The nanobody studied here covers a patch of loops on a plastocyanin/azurin family copper-binding protein from Burkholderiaceae, a surface where nonpolar side chains lie beside polar and charged ones. All structures are predicted, and every outcome is computed from their interfaces rather than measured.

Target: MQGHMQTQTQSPNAAVIRNFMFMPMAMTVKAGSTVTWKNLDGEPHTVVNDAGMFRSAALDQNDTYQFRFDKPGIYKIFCGIHPNMKQTITVQ

Starting nanobody: QVQLQESGGGLVQPGGSLRLSCAASGTISSSSIMGWYRQAPGKERELVASIYYDGYAYYAESVEGRFTISRDNVKNTLYLQMNSLKPEDTAMYYCRDFKSNSWGQGTQVTVSS

Predicted starting complex, target first:
Amino acid sequence: MQGHMQTQTQSPNAAVIRNFMFMPMAMTVKAGSTVTWKNLDGEPHTVVNDAGMFRSAALDQNDTYQFRFDKPGIYKIFCGIHPNMKQTITVQ
Amino acid sequence: QVQLQESGGGLVQPGGSLRLSCAASGTISSSSIMGWYRQAPGKERELVASIYYDGYAYYAESVEGRFTISRDNVKNTLYLQMNSLKPEDTAMYYCRDFKSNSWGQGTQVTVSS
């Protein structure tokens, strides 16, 4: 059970990939948060941090990738297959 | 458009090795990611391994430590070295280019005594 402090869980911070875009393109999360990306496109995409701290496998439709952001900072994200697709995650 | 042609499948005994190749034709960019999938009779097609252009690779848990994916970006060829083969590795193996979403026609791997 996840639950009391609204655990419910405060839902993990969620992003989606659709129409060759990360949504939202900019998001802010607290340090210690896990972000989940879900690919909604029929085309495959990846989630890559431009400083090389993480890279997902290729995500087919409805596949997900998760990463926990422990350290505050600004993290630039792009799709390794389609590098013009970009996202910024601010961790504070 | 990318066209993909696999080769190297065959019949092999348990514990044996095979090396699959996939020749890619057409334009391959530095953002290319390629992979191997497999499909056994009666099962869904599953990702076996994938590799970024710079060689960073992912493996399904069932093959990690036994299979090695690699690519030659000069020849535009993808490889899968399969060692310590087991009967459960028997499947049709498919090459995929993720950027163009292209698939090869497959090469059969059969592991049996």

Numbering runs sequentially along each chain. Every swap is in the binder, and each trial is made from and compared with the running best, initially the starting nanobody.

Problem: What does F98→L do in CDR3?

Solution: Predicted binding is essentially unchanged, and the swap is set aside. Leucine lies against target P44, A58 and I81, as phenylalanine does, while binder R96 gains contact with target P44. The aromatic ring appears dispensable.

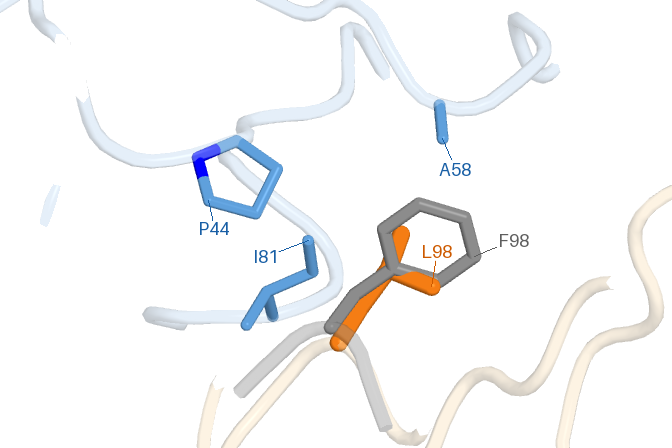
F98→L beside target P44, A58 and I81, with the old side chain gray, the new one orange and target residues blue. The close-ups each come from a single predicted structure, whose polar contacts are dashed; a bond that most other predictions lack is treated as absent in the text.

Problem: How does Y56→E fare in CDR2?

Solution: The variant is predicted to bind much more weakly and is dropped. Tyrosine rests against target R55, whereas glutamate yields no reliable model of the complex. An opposite charge apparently cannot replace a ring's broad contact with arginine.

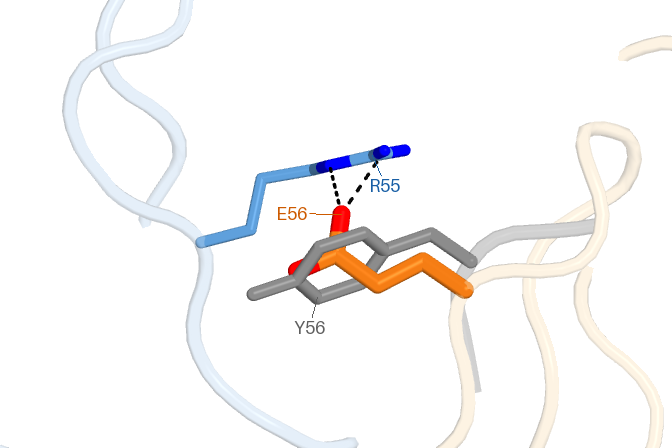
Y56→E with target R55.

Problem: What follows from Y52→D in CDR2?

Solution: This is expected to hurt badly and is discarded. Tyrosine touches target V48 and R55 and hydrogen-bonds to the backbone of target S56. Aspartate probably lacks the reach and nonpolar surface for this, and the binder's placement becomes uncertain.

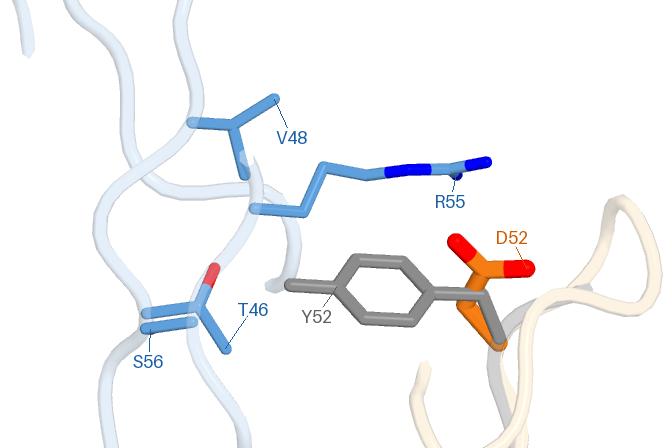
Y52→D laid onto the earlier design's pose, with target T46, V48, R55 and S56.

Problem: What about K99→R in CDR3?

Solution: Little change in binding is predicted, so lysine stays. Lysine leans on target I81, while arginine hydrogen-bonds to that residue's backbone, seemingly an even trade.

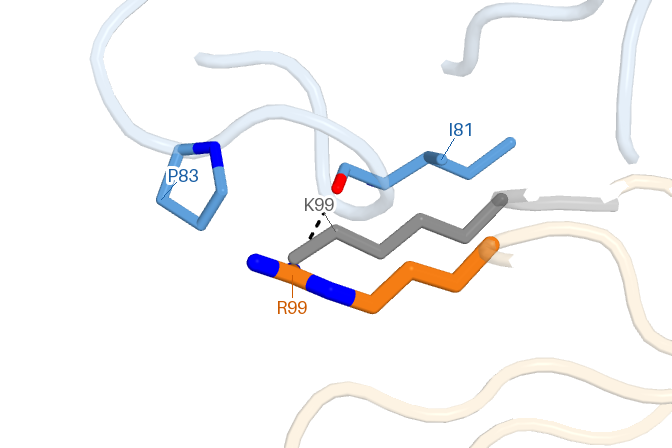
K99→R near target I81 and P83.

Problem: What happens with S31→Y/K99→Y, in CDR1 and CDR3?

Solution: The pair is predicted to bind more tightly and becomes the running best. Serine only grazes target G80, I81 and P83, but Y31 settles against P83. Y99 keeps the lysine's contact with target I81. Rings plausibly suit these nonpolar residues, though neither swap can be credited alone.

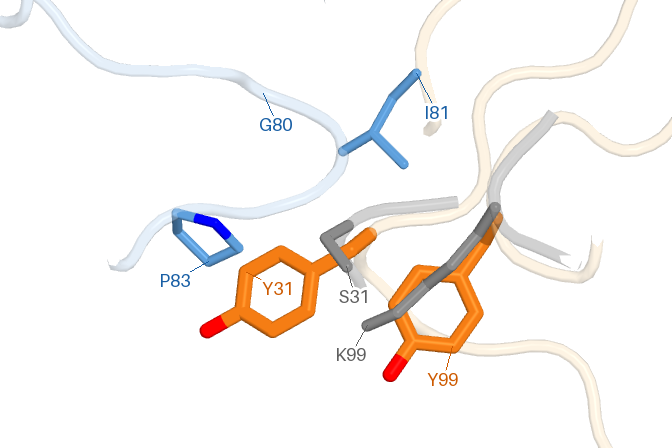
S31→Y/K99→Y with target G80, I81 and P83.

Problem: What is the effect of D54→G in CDR2?

Solution: Much weaker binding is predicted, and aspartate stays. It forms a salt bridge with target R55, which glycine cannot do, and the variant has no dependable docked position.

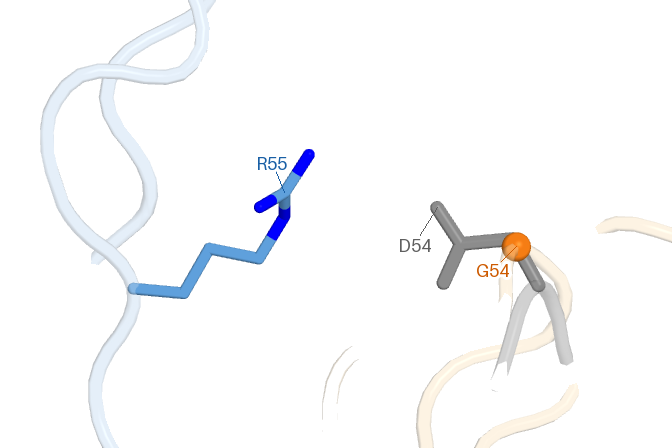
D54→G with target R55.

Problem: How does D54→Q compare?

Solution: It is expected to hurt severely and is rejected. Glutamine replaces the salt bridge to target R55 with no lasting contact. Binder Y56 gains a hydrogen bond to R55, and binder Y58 bonds to that arginine's backbone and touches target S56, yet these do not compensate. The negative charge seems to matter.

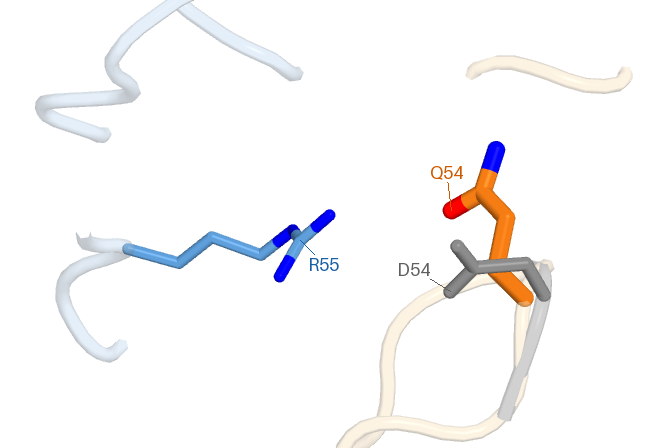
D54→Q with target R55.

Problem: What does Y31→H do in CDR1?

Solution: No real difference is expected, and tyrosine remains. Both rings sit against target P83, suggesting that either can cover the proline.

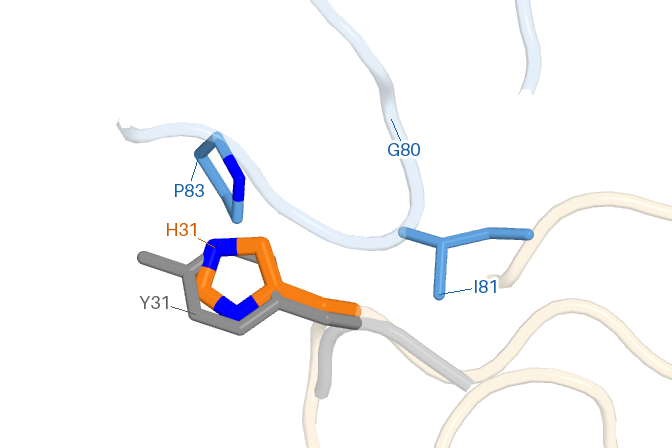
Y31→H near target G80, I81 and P83.

Problem: How does Y58→I fare in CDR2?

Solution: This swap is expected to help and joins the running best. Tyrosine contacts target A57, while isoleucine contacts both S56 and A57. Binder Y52 also gains a hydrogen bond to target T46, and binder I33 gains packing against target G80. The smaller, branched side chain may let the surfaces settle closer.

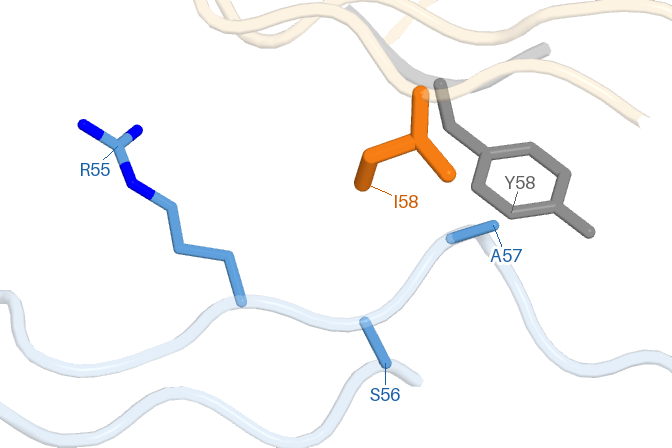
Y58→I with target R55, S56 and A57.

Problem: What follows from D54→Y/Y56→L in CDR2?

Solution: The pair is predicted to bind far more weakly and is dropped. It removes both the aspartate and the ring that engage target R55, and no convincing complex emerges. Losing the salt bridge could suffice, judging by the earlier trials, so leucine's share is unknown.

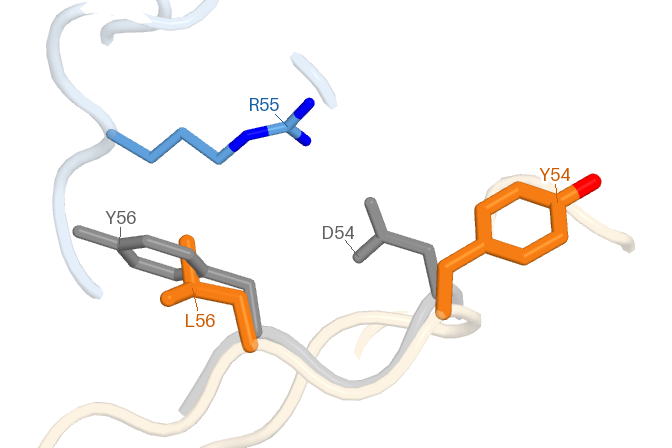
D54→Y/Y56→L with target R55.

Problem: What happens with Y99→V/N101→T in CDR3?

Solution: Weaker binding is predicted, so neither swap is kept. Valine only brushes target I81, where tyrosine packs against it, and threonine loses the asparagine's faint contact with target P44. Valine may be too short, but the effects cannot be separated.

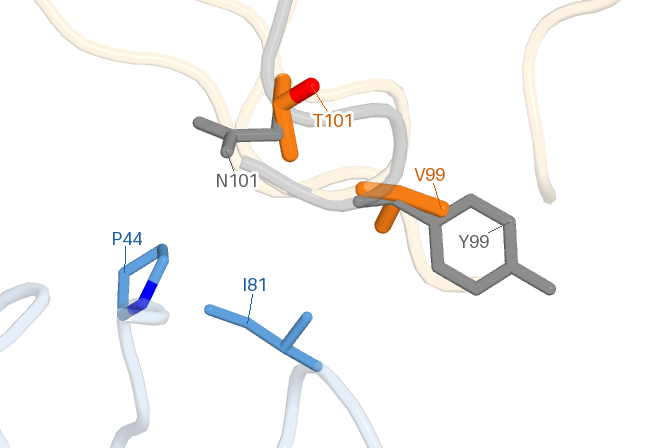
Y99→V/N101→T with target P44 and I81.

Problem: What is the effect of Y52→F in CDR2?

Solution: It is expected to hurt, and tyrosine stays. Phenylalanine still touches target V48 and R55 but loses the packing on T46 and the hydrogen bonds to T46 and the S56 backbone. The hydroxyl appears useful, while the much larger setback with aspartate suggests the ring matters too.

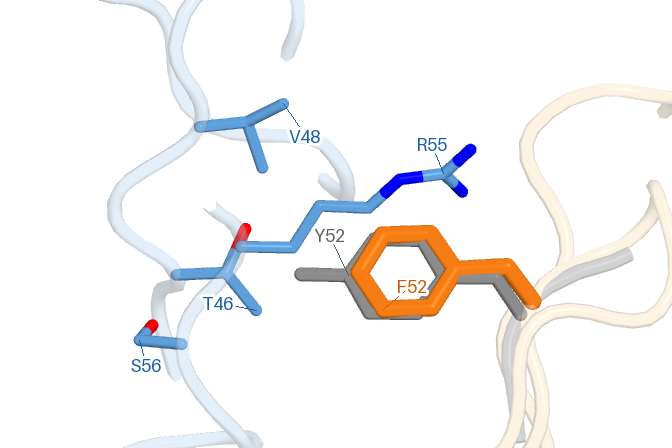
Y52→F with target T46, V48, R55 and S56.

Problem: How does I33→P/Y99→D fare, in CDR1 and CDR3?

Solution: The variant is predicted to bind much more weakly and is discarded. Binder I33 covers target G80 and I81, and binder Y99 also meets I81. With both replaced, the model cannot place the binder reliably. Proline might distort its loop, aspartate might clash chemically with the nonpolar surface, or both.

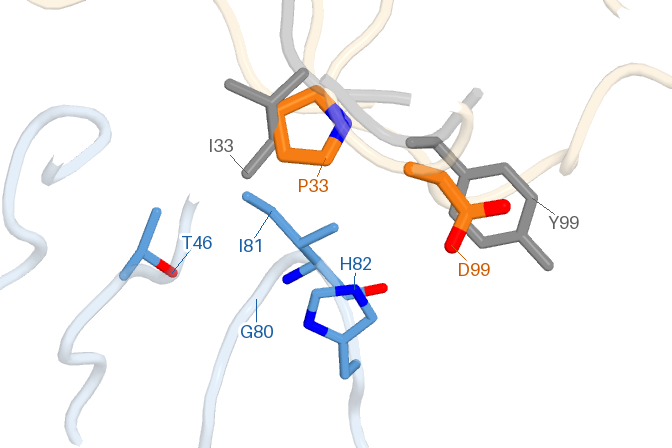
I33→P/Y99→D near target T46, G80, I81 and H82.

Problem: What does S50→D/Y56→L do in CDR2?

Solution: Together they are expected to hurt greatly and are rejected. Serine scarcely meets target A57 and A58, whereas aspartate packs against A57 and hydrogen-bonds to the A58 backbone. Leucine retains tyrosine's contact with target R55. These contacts do not explain the decline; burying a charge or losing the ring might.

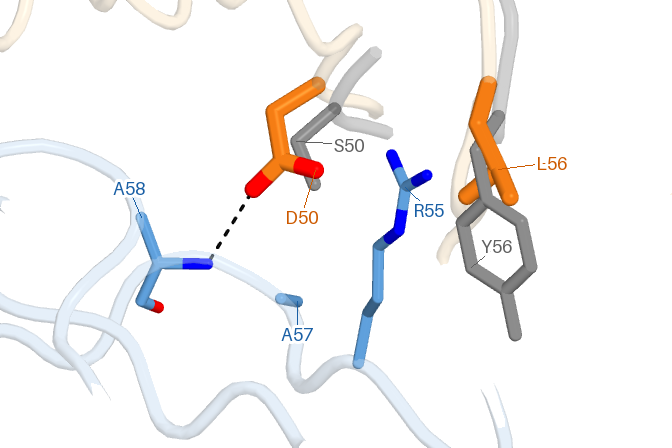
S50→D/Y56→L with target R55, A57 and A58.

Problem: What about Y31→W/Y99→D, in CDR1 and CDR3?

Solution: Far weaker binding is predicted, and both tyrosines remain. Tryptophan fails to hold the contact with target P83, aspartate only skims target I81, and binder Y52 loses its packing on target T46. Both variants carrying D99 fare poorly, which casts suspicion on it without isolating it.

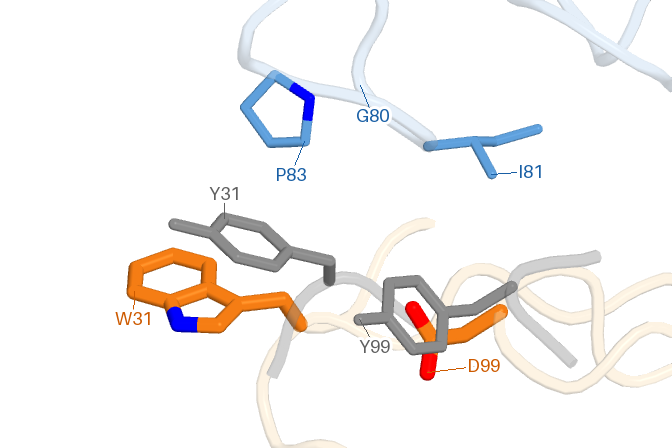
Y31→W/Y99→D near target G80, I81 and P83.

Problem: What follows from I33→L in CDR1?

Solution: Predicted binding stays about level, so isoleucine is retained. Leucine keeps the contact with target I81 and trades G80 for A58. Either nonpolar shape seems to fit.

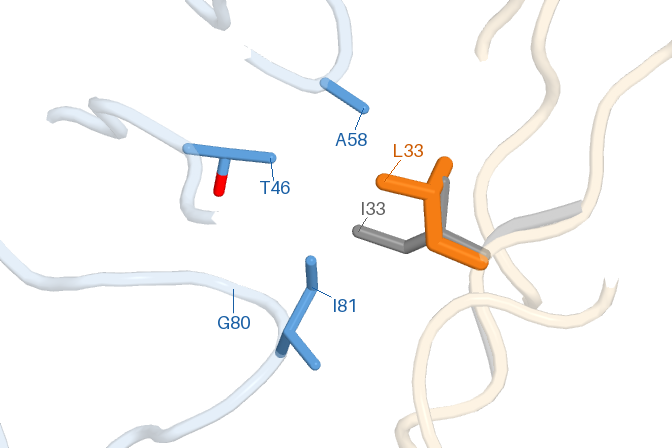
I33→L with target T46, A58, G80 and I81.

Problem: What does F98→L do in CDR3 of the current running best?

Solution: Here it is predicted to bind more tightly and is carried forward. Leucine again keeps the contacts with target P44, A58 and I81. Now, however, binder framework residue L47 reaches target A58, while binder S50 packs against target A57 and hydrogen-bonds to the A58 backbone. Since the swap is neutral in the starting nanobody, its benefit seems to depend on the swaps adopted since, perhaps because together they allow a closer fit.

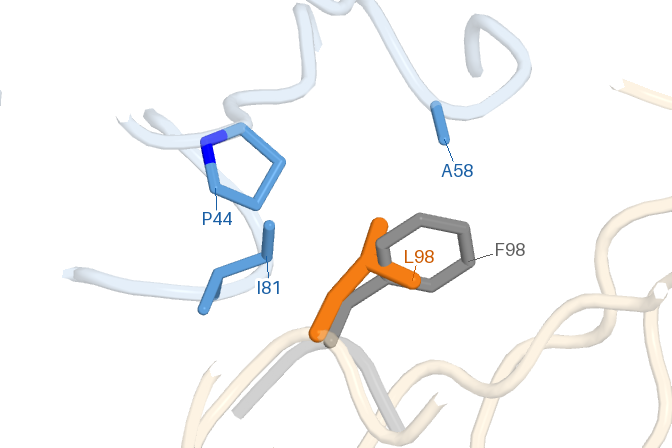
F98→L beside target P44, A58 and I81.

Problem: How does D54→Q/N101→M fare, in CDR2 and CDR3?

Solution: This pair is expected to hurt badly and is dropped. Methionine lies against target E43 and P44, where asparagine only grazes P44, but glutamine forfeits the salt bridge to target R55. D54→Q alone is enough for a large decline earlier, so methionine's own effect remains unclear.

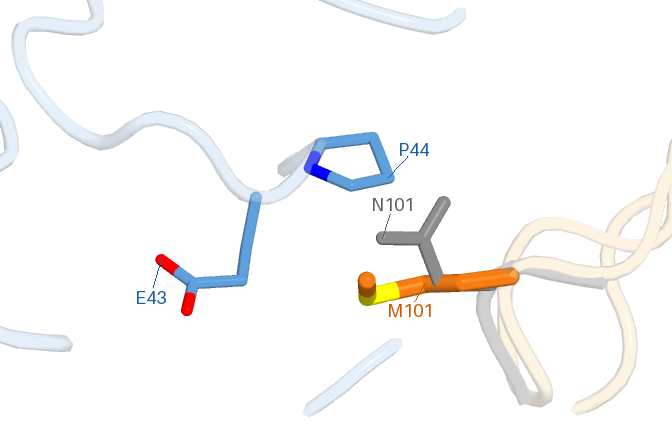
D54→Q/N101→M, with target E43 and P44 around position 101.

The overall best design carries S31→Y/Y58→I/F98→L/K99→Y. It is predicted to bind far more tightly than the starting nanobody, and its interface is modelled with confidence.

Final nanobody: QVQLQESGGGLVQPGGSLRLSCAASGTISSYSIMGWYRQAPGKERELVASIYYDGYAIYAESVEGRFTISRDNVKNTLYLQMNSLKPEDTAMYYCRDLYSNSWGQGTQVTVSS

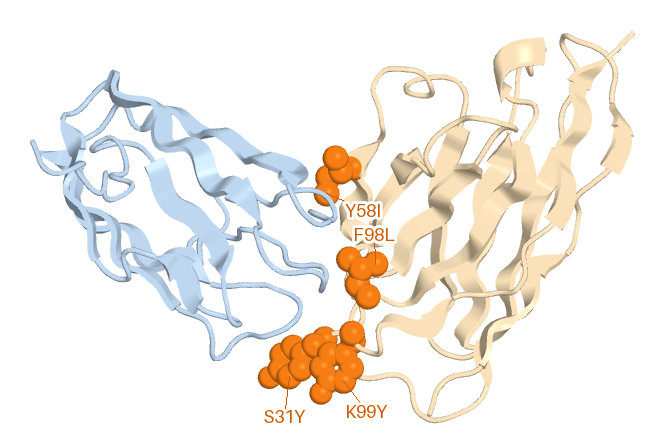
The whole final complex, with the target pale blue, the binder pale orange and side chains that differ from the start as orange spheres.

The predictions favor a binder that surrounds target R55 with an aspartate at 54 and tyrosines at 52 and 56, with Y52 also hydrogen-bonding to target T46 and the S56 backbone. Binder Y37 and R96 hold target D60 through a hydrogen bond and a salt bridge, though neither is varied here.

Elsewhere they favor well-fitted nonpolar contacts: isoleucine at binder 58 against target S56 and A57, leucine at 98 against target P44, A58 and I81, and isoleucine or leucine at 33 beside target I81. Tyrosine or histidine at binder 31 covers target P83, and a large side chain such as tyrosine at 99 reaches target I81.

They disfavor removing the charge at binder 54, losing the hydroxyl at 52, and putting aspartate at 52 or glutamate at 56. Aspartate at 50 or 99, valine at 99, proline at 33, tryptophan at 31 and leucine at 56 also warrant caution, although each is tested only alongside another swap.